Side-chain replacements in a nanobody against a MarR family regulator

A binder for a mostly helical surface that mixes small and hydrophobic side chains with acidic and basic ones must cover the greasy parts while finding tolerable neighbours for the charges. That was the problem posed by this site on a DNA-binding MarR family transcriptional regulator from Pseudonocardiaceae.

Target sequence: MYSVGDRFESADVFQLLLAFKRMRSRMQQGMAELGLAPGQEMLLGELWRHDGLSQRELVDRLGVEQSTVAKTVRRLEAGGFVRREPDARDGRVSRVLLADRGRDVRDAVERLWRKVDEEFGAGLDRGERERLVALLAKSFGR

Starting nanobody (VHH): QVQLQESGGGLVQAGGSLRLSCAASGSISGLGAAGWYRQAPGKQREFVAISFSGFIYYAGSVKGRFTISRDNAKNTVYLQMNSLEPEDTAVYYCNVLNRRGSYWGQGTQVTVSA

Computed backbone of the complex, before any changes:
Amino acid sequence: MYSVGDRFESADVFQLLLAFKRMRSRMQQGMAELGLAPGQEMLLGELWRHDGLSQRELVDRLGVEQSTVAKTVRRLEAGGFVRREPDARDGRVSRVLLADRGRDVRDAVERLWRKVDEEFGAGLDRGERERLVALLAKSFGR
Amino acid sequence: QVQLQESGGGLVQAGGSLRLSCAASGSISGLGAAGWYRQAPGKQREFVAISFSGFIYYAGSVKGRFTISRDNAKNTVYLQMNSLEPEDTAVYYCNVLNRRGSYWGQGTQVTVSA
Repeated sequence: MYSVGDRFESADVFQLLLAFKRMRSRMQQGMAELGLAPGQEMLLGELWRHDGLSQRELVDRLGVEQSTVAKTVRRLEAGGFVRREPDARDGRVSRVLLADRGRDVRDAVERLWRKVDEEFGAGLDRGERERLVALLAKSFGR
Repeated sequence: QVQLQESGGGLVQAGGSLRLSCAASGSISGLGAAGWYRQAPGKQREFVAISFSGFIYYAGSVKGRFTISRDNAKNTVYLQMNSLEPEDTAVYYCNVLNRRGSYWGQGTQVTVSA
């Protein structure tokens, strides 16, 4: 337990939140140049791995509420990044597919991720980066 | 409406050089992420180079031989291609990604003879 008030900024959790916020800000600056709002790139990332996921499958993969997925899909569709179609076997299931703009931004988004990752790890070697990720997984994800 | 026009393609002997240009016209709001792709007959389009957000990245097959550059004032992106090999033969396409959309040129043929 940390001392109240005068040591809050030195708490491990606070430092992790600062690091995350800085990386996120860099990502969002680049994403905005591509017409993407926060969180939209994460959904596109799932479709780049597996196109045609149902909205339920996206909920499971992203770990967010169904209403959040529905809103994100709607906004991405309005921007030309994705389209929706009913599942061929069950018309009640909505599947989300990449549209042209969603396919076209992939390389730029993935290179931005790589660049931000390199900026984050500029003072760390590969072994140190691997240890950092392993320690974070042990601490929060097991 | 935004239009991209590539130029500078042609026939060249192995070891030679070409410089491709891609000029954006119309009400473009900026080049955003500007890049080059290529497609040989019967093959999938492949990434060549991109200039975006303060960084430049090249496909491994062209690194050290090709150089991407841009002139934001002229809304133009370039690809300097040196030490060309027959395997570089393809139609080269430029792509601009910005806040408004994704834009592709019509392509310019590059043919490298042995």

Residues are numbered sequentially along each chain, not by an antibody scheme. Every structure here, and every gain, loss or lack of change in binding, was a computational estimate rather than a measurement.

In the starting model, the binder's CDR2 lay against target residues including Leu34, Ala108, Arg111 and Leu112, while CDR3 reached Glu33, Arg101 and Asp104. In the framework, Tyr37 and Trp104 hydrogen-bonded to the target's Asp107 and Asp104, respectively. Each mutant was made from, and compared with, the best design so far, called the reference.

1. Ile50→Thr, in CDR2, greatly reduced predicted binding. The isoleucine had rested against the target's Ala108, and the mutant could not be placed confidently on the target. Threonine is shorter and carries a hydroxyl, so it probably made a poor cover for the nonpolar methyl group of alanine. The starting design remained the reference.

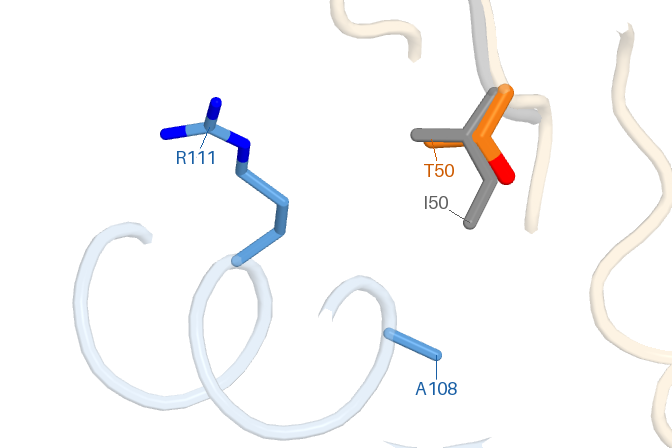
Ile50→Thr laid onto the earlier design's pose near Ala108 and Arg111, with the old side chain gray, the new one orange and target residues blue. Here and below, any dashes link polar atoms that lie close in one sampled model; only those that persist from model to model count as bonds in the text.

2. With Ser53→Glu, also in CDR2, predicted binding was weaker. Serine had hydrogen-bonded to the target's Arg26 through both backbone and side chain. Glutamate lost those bonds, lay against Gly30 and brought its negative charge close to the target's Glu33. Lost bonds and repulsion could both have contributed, and the replacement was dropped.

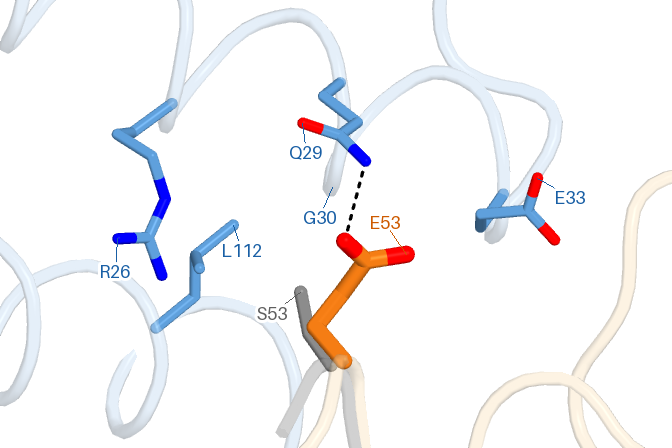
Ser53→Glu with the target's Arg26, Gln29, Gly30, Glu33 and Leu112.

3. Leu97→Tyr, in CDR3, made predicted affinity fall sharply. Leucine had nestled among the target's Leu34, Asp104 and Val105, whereas tyrosine yielded no reliable model of the complex. A long, rigid ring with a polar tip may not have fitted a space suited to a compact aliphatic group. Leucine stayed.

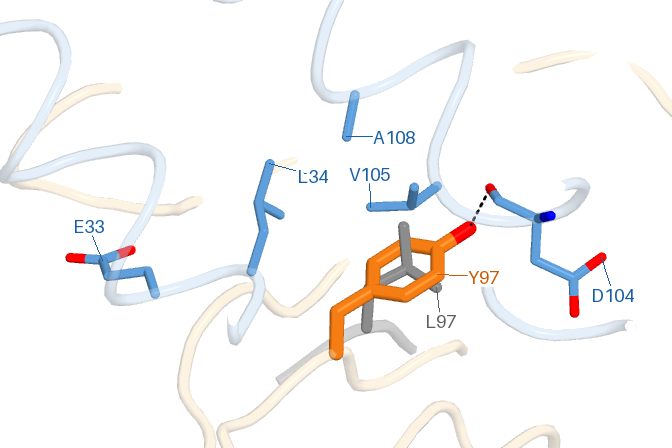
Ser-adjacent loops aside, this close-up shows Leu97→Tyr with the target's Glu33, Leu34, Asp104, Val105 and Ala108.

4. Tyr57→Phe, in CDR2, improved predicted binding. Tyrosine had lain against the target's Arg111 and Arg114 and hydrogen-bonded to the latter. Without the hydroxyl, the ring kept its contact with Arg111 and met Lys115 in place of Arg114. Arginine and lysine have long hydrocarbon stems, and lying along these apparently outweighed the lost bond. This mutant became the reference.

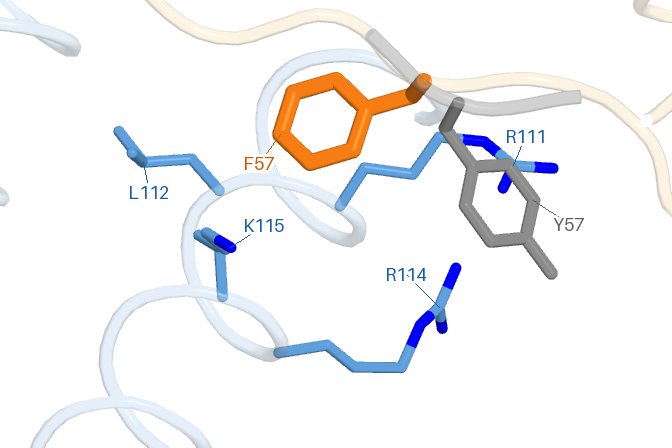
Tyr57→Phe with the target's Arg111, Leu112, Arg114 and Lys115.

5. Predicted affinity fell with Arg99→Gly, in CDR3. Arginine had made close contact with the target's Ala32 and Glu33, formed a backbone-to-backbone hydrogen bond with Glu33, and bonded through its backbone to Arg101. Glycine preserved only the last of these. Removing the side chain probably cost contact area and loosened the loop, so arginine was retained.

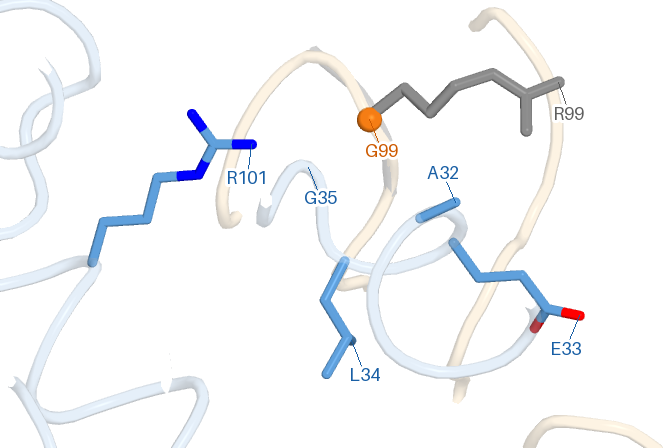
Arg99→Gly with the target's Ala32, Glu33, Leu34, Gly35 and Arg101.

6. Gly101→Thr, in the binder's CDR3, left predicted binding much weaker. Either residue only grazed the target's Arg101, so the local contacts explained little. Elsewhere, binder Ser53 gained a hydrogen bond to the backbone of target Gln29, but Ile50 lost Ala108 and Leu97 lost Leu34. Glycine may have allowed a loop shape that branched threonine could not adopt, and it was kept.

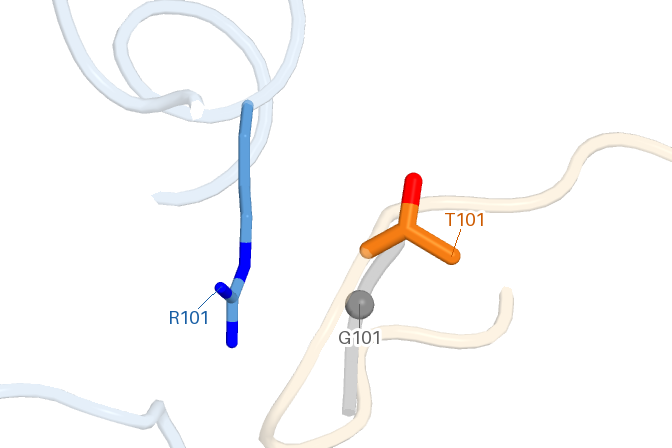
The binder's Gly101→Thr beside the target's Arg101.

7. Ser53→Glu, now made in the reference carrying Phe57, reduced predicted binding. In this background, serine had only brushed the target's Gly30 and Glu33. Glutamate formed a salt bridge with Arg26 and lay against Gly30, but again sat near Glu33, while binder Phe55 lost contact with target Leu112. The new ion pair seemingly could not repay those costs, and the reference stood.

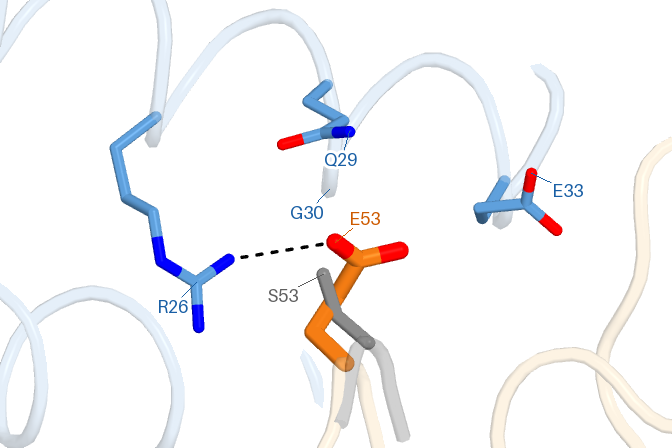
Ser53→Glu in the Phe57 background, with the target's Arg26, Gln29, Gly30 and Glu33.

8. Predicted affinity rose with Phe55→Glu, in CDR2. The ring had touched the target's Arg26, Leu112 and Lys115. Glutamate formed salt bridges with both Arg26 and Lys115 and still lay along the lysine, while binder Ser53 took up contact with Leu112. Pairing with two positive charges probably more than offset the proximity of the target's Glu119. The design with Glu55 and Phe57 became the reference.

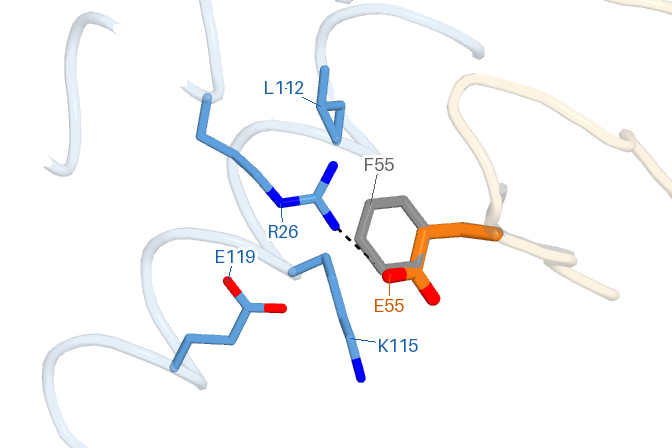
Phe55→Glu with the target's Arg26, Leu112, Lys115 and Glu119.

9. Phe52→Gln, in CDR2, caused a large drop in predicted affinity. Phenylalanine had spanned the target's Gly30, Leu34, Ala108 and Leu112, and without it no convincing complex emerged. Glycine and alanine leave room on a helix surface, and the leucines supply greasy walls. A flexible, polar amide was presumably a poor substitute for a ring there, and it was not adopted.

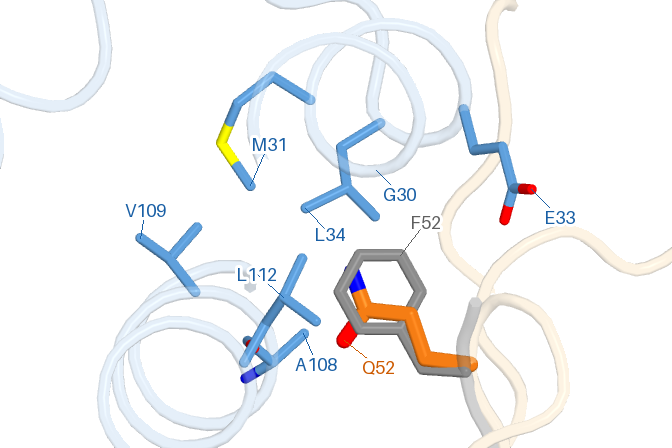
Phe52→Gln laid onto the earlier design's pose, with target residues including Gly30, Leu34, Ala108 and Leu112.

10. For Ser102→Gln, in CDR3, predicted binding was far weaker. Serine had sat against the target's Asp104 and hydrogen-bonded to it, but the mutant's position on the target was uncertain. Glutamine can also donate hydrogen bonds, so the likelier problem was its length at such close quarters. Serine remained.

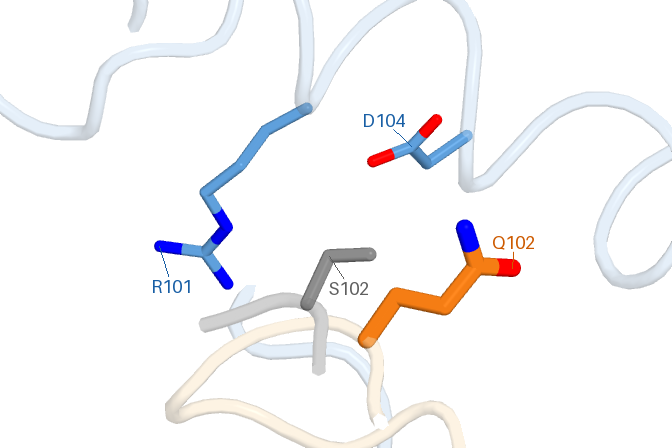
Ser102→Gln with the target's Arg101 and Asp104.

11. Ser53→Asp lowered predicted affinity. Aspartate gave up serine's contact with the target's Leu112, but formed salt bridges with Arg26 and Lys115 and a backbone hydrogen bond to Lys115. Meanwhile, binder Glu55 lost its bridge to Arg26 and moved clear of Glu119, and framework Phe47 lost contact with target Asp107. The aspartate may have competed with Glu55, and, like both glutamates at this position, it lay near the target's Glu33. That shared repulsion was the simplest reading of all three results, and the reference was unchanged.

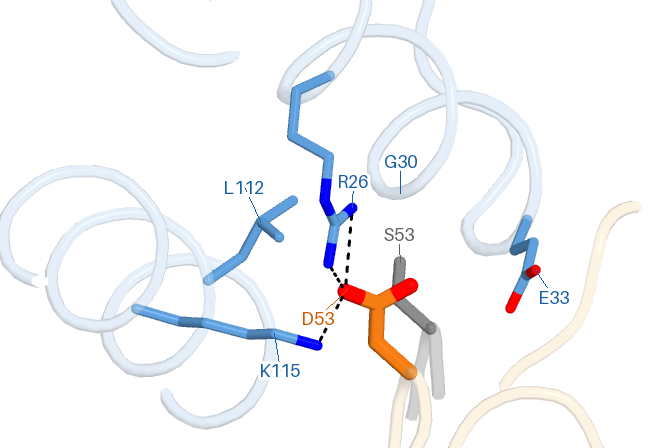
Ser53→Asp with the target's Arg26, Gly30, Glu33, Leu112 and Lys115.

12. Asn98→Arg, in CDR3, gave weaker predicted binding. Both residues hydrogen-bonded through the backbone to the target's Arg101, so the longer side chain added no contact. Binder Tyr58 gained a backbone hydrogen bond to target Arg111, while Ser53 lost Leu112. These distant shifts did not clearly explain the decline. Asparagine was kept.

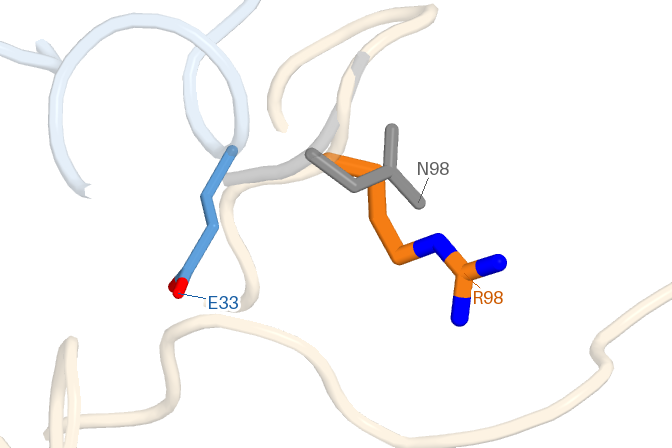
Asn98→Arg near the target's Glu33.

13. Ile50→Leu left predicted binding essentially unchanged. Leucine covered the target's Ala108 as isoleucine had, although binder Phe47 lost its contact with target Asp107. Set beside the threonine mutant, this suggested that hydrophobic bulk mattered more than the exact branching. With no clear gain, isoleucine stayed in the reference.

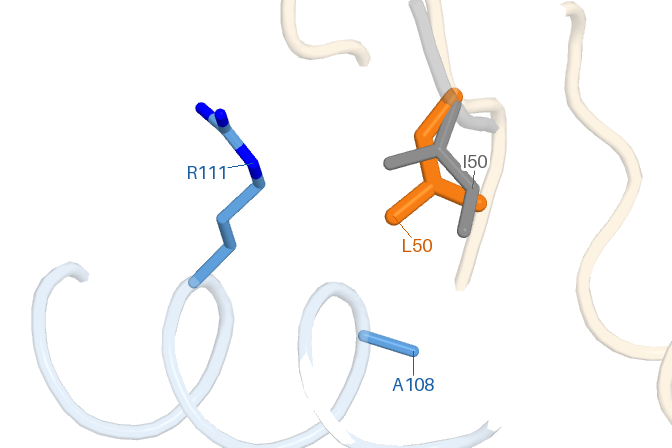
Ile50→Leu with the target's Ala108 and Arg111.

14. Arg100→Asp, in CDR3, had no appreciable effect on predicted affinity. Both side chains made only marginal contact with the target's Arg101. Reversing the charge might have looked attractive near an arginine, but no salt bridge formed, probably because this position lay at the fringe of the interface. The replacement was not carried forward.

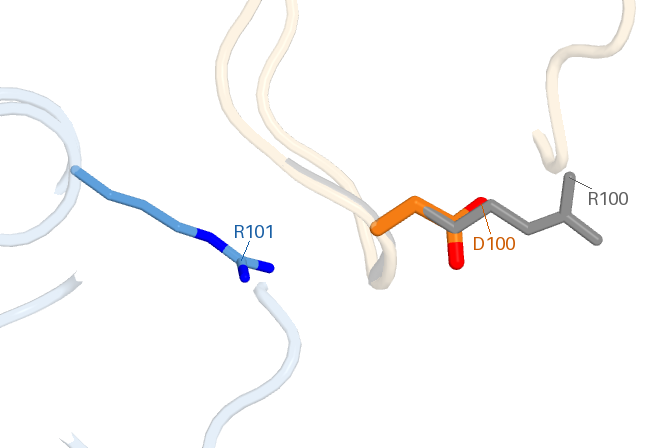
Arg100→Asp beside the target's Arg101.

15. Predicted binding stayed about the same with Tyr58→Glu, in CDR2. Tyrosine had scarcely reached the target's Arg111, and glutamate did no more. A side chain so little engaged presumably had little to lose or gain, and the reference was retained.

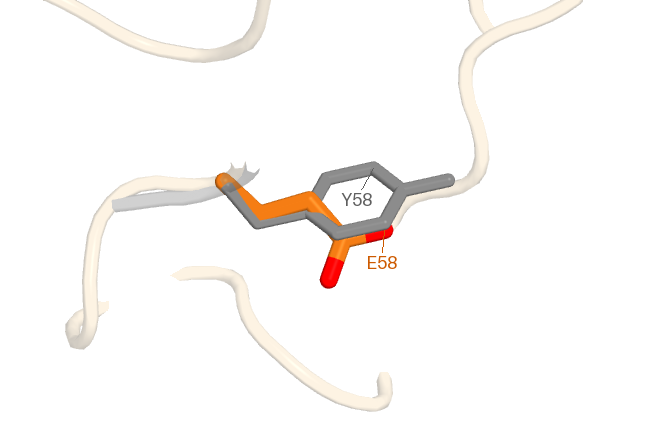
Tyr58→Glu, with no target residue close enough to be drawn.

The best design overall was mutant 8, carrying Phe55→Glu/Tyr57→Phe. Its predicted binding was stronger than that of the starting nanobody, and its interface was modelled with confidence.

Final sequence: QVQLQESGGGLVQAGGSLRLSCAASGSISGLGAAGWYRQAPGKQREFVAISFSGEIFYAGSVKGRFTISRDNAKNTVYLQMNSLEPEDTAVYYCNVLNRRGSYWGQGTQVTVSA

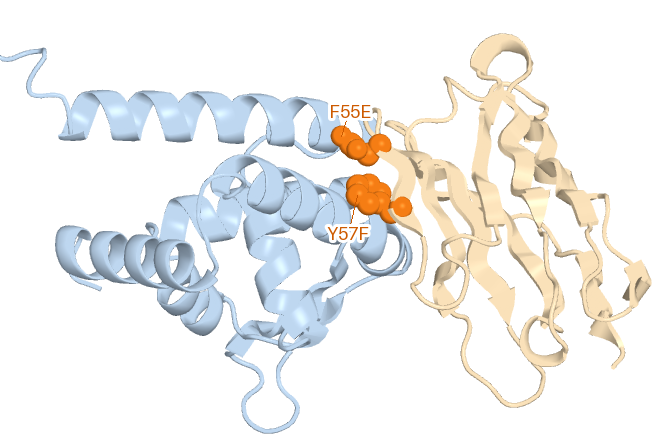
The whole final complex, with the target pale blue, the binder pale orange and the side chains of Glu55 and Phe57 as orange spheres.

For this target, the predictions favored a hydrophobic centre on the binder: an aromatic ring at 52 over the target's Gly30, Leu34, Ala108 and Leu112, isoleucine or leucine at 50 over Ala108, and leucine at 97 against Leu34 and Val105. Beside that centre, they favored glutamate at 55, between the target's Arg26 and Lys115, and phenylalanine at 57, along Arg111 and Lys115.

In CDR3, the models preferred Asn98 and Arg99, whose backbones bonded to the target, along with glycine at 101 and a small hydrogen-bond donor at 102 facing target Asp104. Framework Tyr37, Phe47 and Trp104 also contacted the target's aspartates but were never varied. Binder positions 58 and 100 tolerated acidic replacements without benefit.

The predictions argued against polar replacements at 50 and 52, bulkier residues at 97, 101 and 102, and an acid in place of Ser53, near the target's Glu33. A salt bridge alone did not ensure stronger predicted binding: negative charge was favored at 55 and disfavored just two residues away.